Client: What is the target?

Consultant: It is TsaE, a tRNA threonylcarbamoyladenosine biosynthesis protein from the Patescibacteria group, possibly just one domain of it. The site comprises a strand with its adjoining loops and a nearby helix.

Client: Here is the target: MQKVPREGLPGFVRGVLGTLPAKNTGATFVALSGELGAGKTTFVQTLAKELGVKEIVQSPTYVLMKRYDISYRQFRALIHIDLYRLEKPEELVALQLDTVLNDPHNLICIEWPERAGPPAGGLLPKPDLTIKFSSDGADEGERYIEAV

And the starting minibinder: QVIDVELRLDDDGSIRIIVRSPESDRLVIVNVSSRANPADPDQIVVTVEAYVGGKLRESVTGLLPKSEPDFKVRLVPLPDGDWSVFLLRPDEQ

Predicted complex (target, then binder):
């Protein structure tokens, strides 16, 4: 894992953006995993800012899906999904994710993707990128981050 | 100024909120709608959509428990005369 101070997060985010695949079919799905408070939402806030989103990125109190207009390469929407409060994977059916996941103009970030069930037979496809976050042993204002 | 609207919708509700932006004299239309979650009868699905100049700028969809049916829609003004929308618990700061 790489130690990333808060002031270094924009550069890390720009690096991630440069690595995303140019897909002809299906959305680009970025999975964000890590403990509560480990920096997942801060990453999405920084990503949204780098993509020119003027709206405020929410740290949700429900199972939420937020869509923002963007224009970056093939992407025309940033979609932020937070599954922290998901109790049963079948609740996701209500979000009608198949439409969202089938659109190659969508860049999708999902926090707590493991709440959707196991990868095999679960409701989410394999992610195009997984970013793991940890605050364990980090100083305040720093996080350990790994893109795989 | 932040605007908080406290709401309760059943599983087929709809409300439109119209806000005039003071800096652009532009209307922002916020549609709040609800529907049943076919996978969980104890939930409703709430969608909040913000339109500026007829264009959808932001949307949020949340899964809400019917046992806690009250919610808050927060409208936060942005510097350029747009608005950001939030879906919150009624007691959330």
């Amino acid at each position: 894992m790489q130690k990333v101070p808060r002031e270094g997060l924009p550069g890390f985010v720009r690096g991630v953006l440069g690595t995303l695949p140019a897909k002809n079919t299906g959305a680009t799905f970025v999975a964000l995993s890590g403990e509560l408070g480990a920096g997942k939402t801060t990453f999405v806030q920084t990503l949204a800012k780098e993509l020119g989103v003027k709206e405020i990125v929410q740290s949700p109190t429900y199972v939420l899906m937020k869509r923002y207009d963007i224009s970056y390469r093939q992407f025309r929407a940033l979609i932020h999904i937070d599954l922290y409060r998901l109790e049963k994977p079948e609740e996701l059916v209500a979000l009608q994710l198949d439409t969202v996941l089938n659109d190659p103009h969508n860049l999708i970030c999902i926090e707590w993707p493991e709440r959707a069930g196991p990868p095999a037979g679960g409701l989410l496809p394999k992610p195009d990128l997984t970013i793991k976050f940890s605050s364990d042993g980090a100083d305040e204002g720093e996080r350990y981050i790994e893109a795989v | 100024q932040v605007i908080d609207v406290e709401l309760r919708l059943d599983d087929d509700g709809s409300i439109r909120i119209i806000v005039r932006s003071p800096e652009s004299d532009r209307l922002v239309i916020v549609n709040v709608s609800s529907r049943a979650n076919p996978a969980d009868p104890d939930q409703i699905v709430v969608t909040v959509e913000a339109y500026v100049g007829g264009k959808l700028r932001e949307s949020v969809t949340g899964l809400l428990p019917k046992s806690e049916p009250d919610f808050k829609v927060r409208l936060v003004p942005l510097p350029d005369g747009d608005w950001s929308v939030f879906l919150l618990r009624p007691d959330e700061q």

How do they meet?

Consultant: The binder's fifth strand pairs with the target's backbone between Val63 and Arg67, while a binder loop reaches the target's helix around Glu91 and Ala94. All structures and effects on binding here come from computation, not experiment. Each trial mutates the baseline, the best binder so far.

Client: What happens with tryptophan in place of Asn37 and valine in place of Ser84?

Consultant: The pair is predicted to diminish binding sharply. Trp37 keeps asparagine's contact with target Ala94 and adds a hydrogen bond to target Glu91, but neighboring binder residues lose their contacts with target Glu90 and Lys88, perhaps displaced by the ring. Val84 only grazes target Glu55, where serine packed.

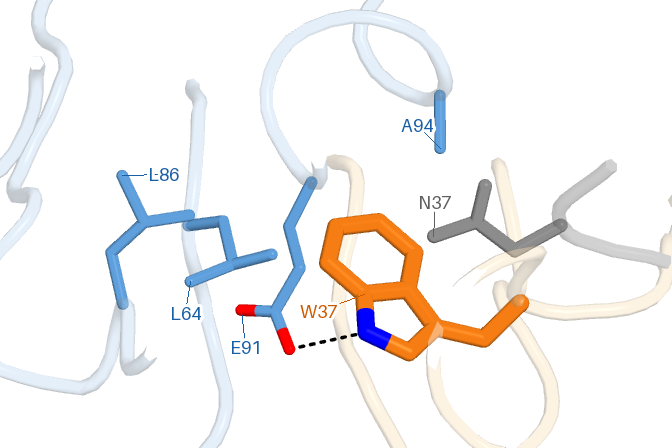
Tryptophan in place of Asn37 near target Glu91 and Ala94, with the old side chain gray, the new one orange and target residues blue. In every panel, a dashed line is a polar contact in that particular model; the text goes by what most predictions agree on, which may be fewer bonds.

Client: And proline in place of Glu58, with tyrosine in place of Leu88?

Consultant: Predicted affinity holds steady, so the baseline stays. Proline gives up the salt bridge to target Lys66, while Tyr88 gains contacts with target Gln58 and Tyr62, which may compensate.

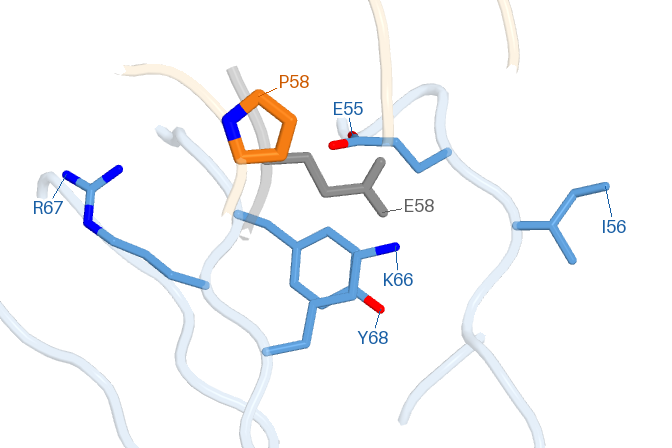
Proline in place of Glu58, with target Glu55, Lys66 and Tyr68.

Client: What about glutamine in place of Glu58 and glutamate in place of Ser59?

Consultant: Again, little change in binding is expected. Gln58 trades the salt bridge for a hydrogen bond to target Glu55, and Glu59 retains the backbone pairing with target Arg67. That salt bridge seems dispensable.

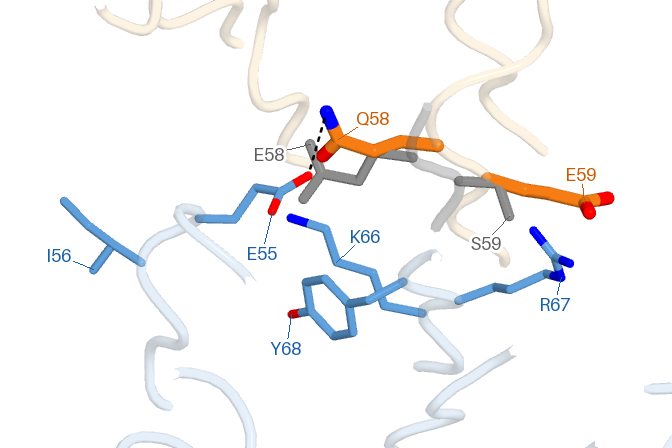
Glutamine in place of Glu58 and glutamate in place of Ser59, with target Glu55, Lys66 and Arg67.

Client: Histidine in place of Arg57, and tyrosine in place of Trp83?

Consultant: These are predicted to leave binding about the same. His57 hydrogen-bonds to target Glu55, whereas arginine only skimmed the surface. Neither residue at binder position 83 makes lasting contact.

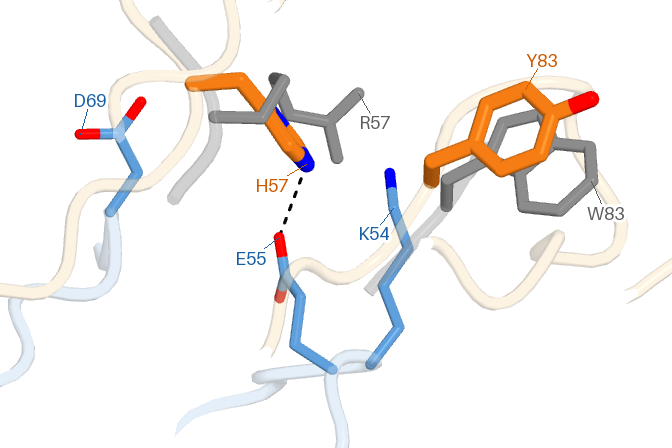
Histidine in place of Arg57 and tyrosine in place of Trp83, with target Lys54, Glu55 and Asp69.

Client: How does phenylalanine in place of Ser59 fare with leucine in place of Glu92?

Consultant: They are expected to reduce affinity greatly, and no reliable bound arrangement emerges. Ser59 paired with target Arg67, and Glu92 hydrogen-bonded to target Thr61. A ring might crowd the pairing, and leucine's side chain cannot hydrogen-bond, but either explanation is conjecture.

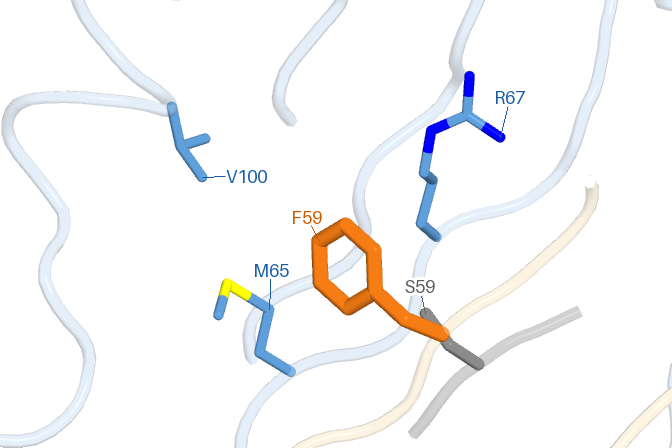
Phenylalanine in place of Ser59, with target Met65 and Arg67.

Client: Lysine in place of Arg57, plus phenylalanine in place of Leu64?

Consultant: Together they are predicted to diminish binding. Lys57 stays peripheral, and Phe64 rests on target Tyr62 as leucine did. However, binder Leu63 loses its backbone bond and packing with target Val63, suggesting that the larger neighbor disturbs the strand.

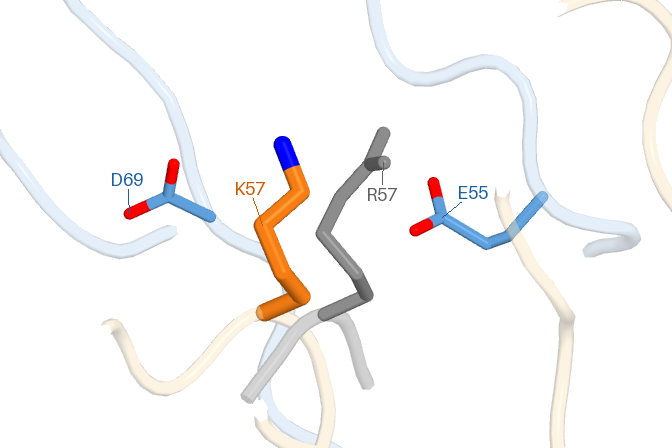
Lysine in place of Arg57, with target Glu55 and Asp69.

Client: And lysine in place of Arg57 with glycine in place of Ser84?

Consultant: This combination is expected to enhance affinity and becomes the baseline. Lys57 only brushes target Asp69, and glycine sheds most of serine's contact with target Glu55. Binder Pro65 and Pro79 now pack against target Tyr62 and Lys54, respectively. The binder may settle better, though polar contacts are also lost and the cause is unclear.

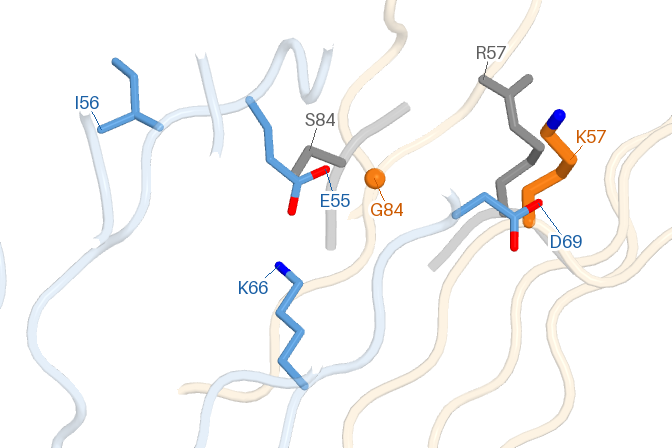
Lysine in place of Arg57 and glycine in place of Ser84, with target Glu55, Lys66 and Asp69.

Client: From there, leucine in place of Lys57 and lysine in place of Leu78?

Consultant: The mutations are predicted to diminish binding severely. Leu57 gains a backbone bond to target Asp69, but Lys78 abandons leucine's packing against target Lys54 and Glu55. A positive charge beside that lysine may be unwelcome.

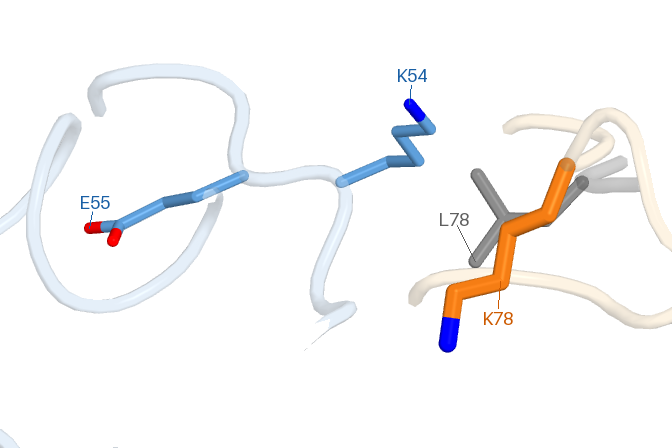
Lysine in place of Leu78, with target Lys54 and Glu55.

Client: Aspartate in place of Glu58, with tyrosine in place of Leu63?

Consultant: Expected affinity drops steeply, and the binder cannot be placed with confidence. Glu58 reached target Lys66, while Leu63 nestled among target Val63, Glu91 and Leu95. Tyrosine may be too large there, although the shorter acid could contribute.

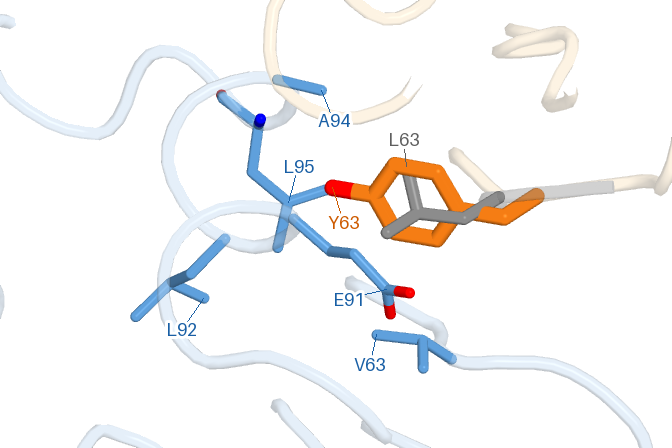
Tyrosine in place of Leu63, overlaid on the earlier design's pose, with target Val63, Glu91 and Leu95.

Client: What of glutamine in place of Asn37 and valine in place of Leu63?

Consultant: This trial is expected to reduce affinity drastically. The binder adopts a different pose, with neither new residue steadily touching the target. Asn37 had packed on target Ala94, and Leu63 on target Leu95 beside it, so both mutations may loosen the hold on the helix.

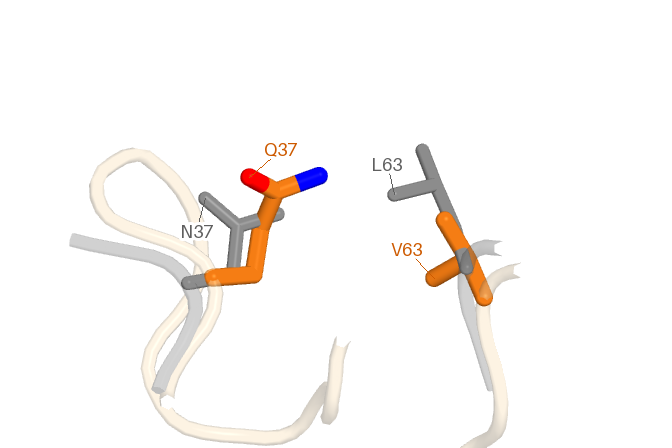
Valine in place of Leu63 and glutamine in place of Asn37, with the old binder overlaid on the new pose.

Client: Glutamine in place of Arg35, and phenylalanine in place of Val85?

Consultant: These are predicted to diminish binding. The shorter Gln35 loses arginine's hydrogen bond to the backbone of target Ala94. Phe85 keeps valine's backbone bond to target Lys66, but binder Glu58 loses contact with that lysine.

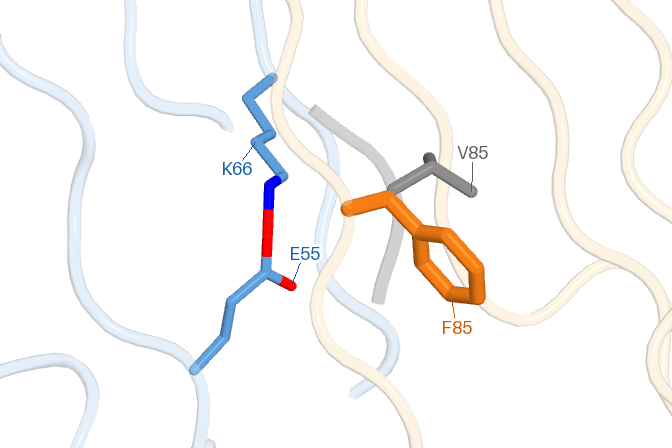
Phenylalanine in place of Val85, with target Glu55 and Lys66.

Client: Leucine in place of Asn37, with asparagine in place of Asp70?

Consultant: The pair is expected to reduce affinity. Leu37 extends its packing from target Ala94 to Glu91, yet binder Gln43 loses its hydrogen bond to that glutamate, and binder Leu63 separates from target Val63. Binder position 70 grazes target Tyr62 either way. Extra hydrophobic contact seems a poor exchange here.

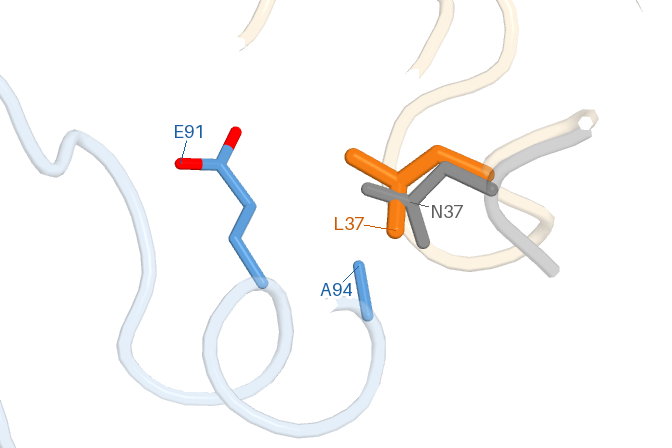
Leucine in place of Asn37, with target Glu91 and Ala94.

Client: How about tyrosine in place of Arg89 and aspartate in place of Glu92?

Consultant: Predicted binding diminishes greatly. Tyr89 preserves arginine's packing on target Thr61 and Tyr62 and adds a hydrogen bond, but Asp92 scarcely reaches Thr61. The length of glutamate may matter.

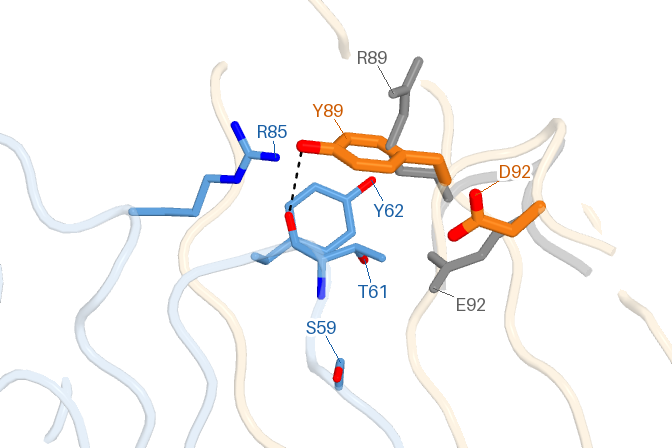
Tyrosine in place of Arg89 and aspartate in place of Glu92, with target Thr61 and Tyr62.

Client: Asparagine in place of both Arg35 and Gly84?

Consultant: That is expected to reduce affinity. Asn84 gains contacts with target Glu55 and Lys66, but Asn35, like glutamine earlier, loses the bond to target Ala94. Binder Pro79 also leaves target Lys54.

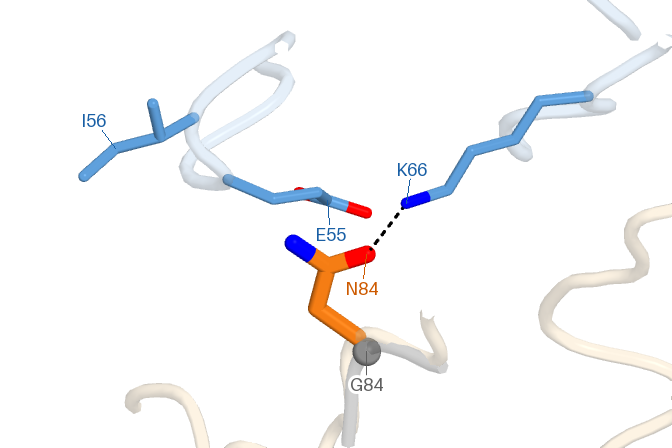
Asparagine in place of Gly84, with target Glu55 and Lys66.

Client: Aspartate in place of Glu58, and tyrosine in place of Leu78?

Consultant: They are predicted to diminish binding heavily. Asp58 keeps the salt bridge to target Lys66 but loses packing, and Tyr78 touches target Lys54 without leucine's contact to Glu55. Farther away, binder Glu92 releases target Thr61. Since other replacements of Glu58 were tolerated, tyrosine is a suspect, but neither mutation is isolated.

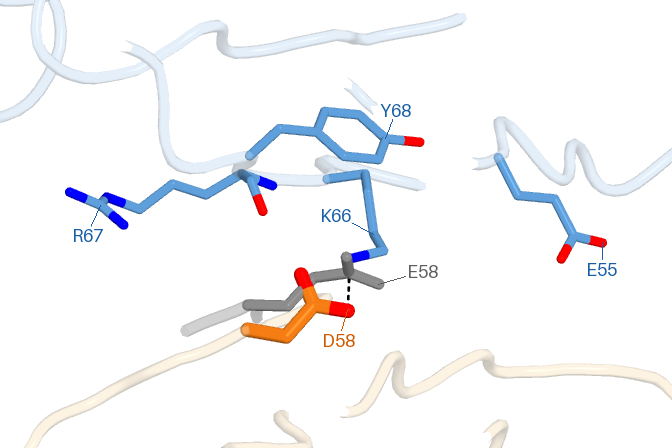
Aspartate in place of Glu58, with target Glu55, Lys66 and Tyr68.

Client: Asparagine in place of Asp40, with arginine in place of Lys55?

Consultant: These are predicted to boost binding, and both enter the baseline. Asp40 sat near the like charge of target Glu91, whereas neutral asparagine hydrogen-bonds to it. Arg55 forms a salt bridge with target Asp69, which lysine hardly reached. Both plausibly suit the target's acidic groups better.

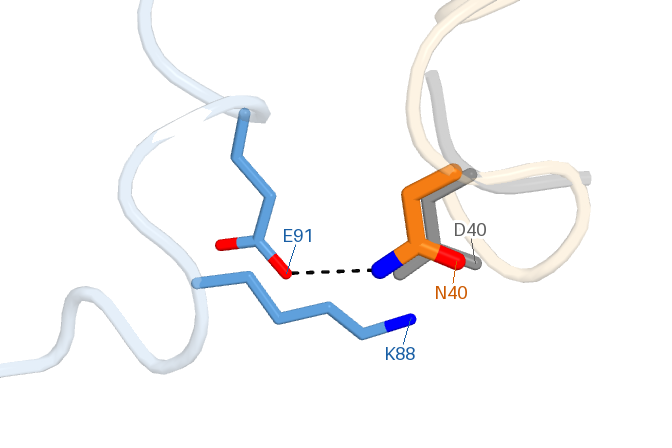
Asparagine in place of Asp40, with target Lys88 and Glu91.

Client: Arginine in place of Gln43, and leucine in place of Phe86?

Consultant: The pair is expected to enhance affinity and is carried forward. Gln43 hydrogen-bonded to target Glu91; arginine forms salt bridges with both Glu87 and Glu91 and bonds to the backbone of target Arg85. Leu86 packs against target Val57, Gln58 and Ser59, where phenylalanine made only glancing contacts. Charge and fit may both contribute.

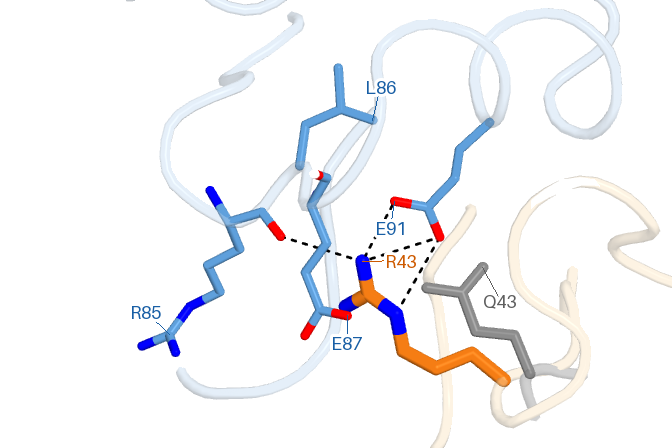
Arginine in place of Gln43, with target Arg85, Glu87 and Glu91.

Client: Which design is best overall?

Consultant: This one, with far stronger predicted binding than the start and a confidently modelled interface: QVIDVELRLDDDGSIRIIVRSPESDRLVIVNVSSRANPANPDRIVVTVEAYVGGRLKESVTGLLPKSEPDFKVRLVPLPDGDWGVLLLRPDEQ

It carries Asn40, Arg43, Arg55, Lys57, Gly84 and Leu86.

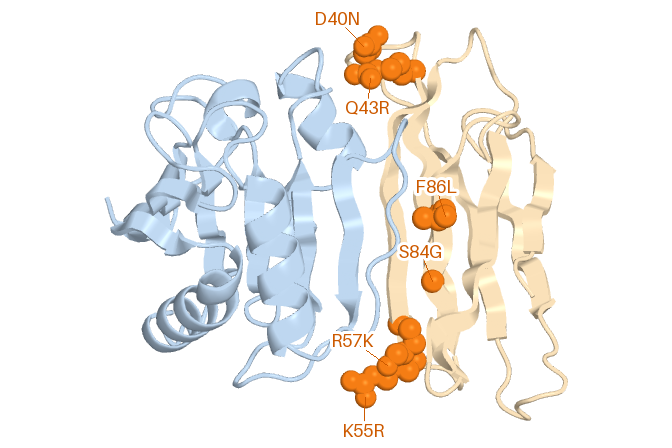
The final complex, with the target pale blue, the binder pale orange and side chains that differ from the start as orange spheres.

Client: So what does this target want from a binder?

Consultant: The predictions favor a strand paired with the target's backbone from Tyr62 to Asp69, with positive or neutral polar partners for its acids. That means binder Asn37, Asn40 and Arg43 around target Glu87 and Glu91, and binder Arg55 and Lys57 at target Asp69. They favor leucines for packing at binder positions 63, 64, 78 and 86, glycine at 84, and the reach of binder Arg35 and Glu92 toward target Ala94 and Thr61.

They argue against an acid beside target Glu91, larger residues at binder position 37, aromatic rings at 59, 63, 64 or 78, and shorter side chains at 35 or 92. Because the mutations came in pairs, each individual preference remains an inference.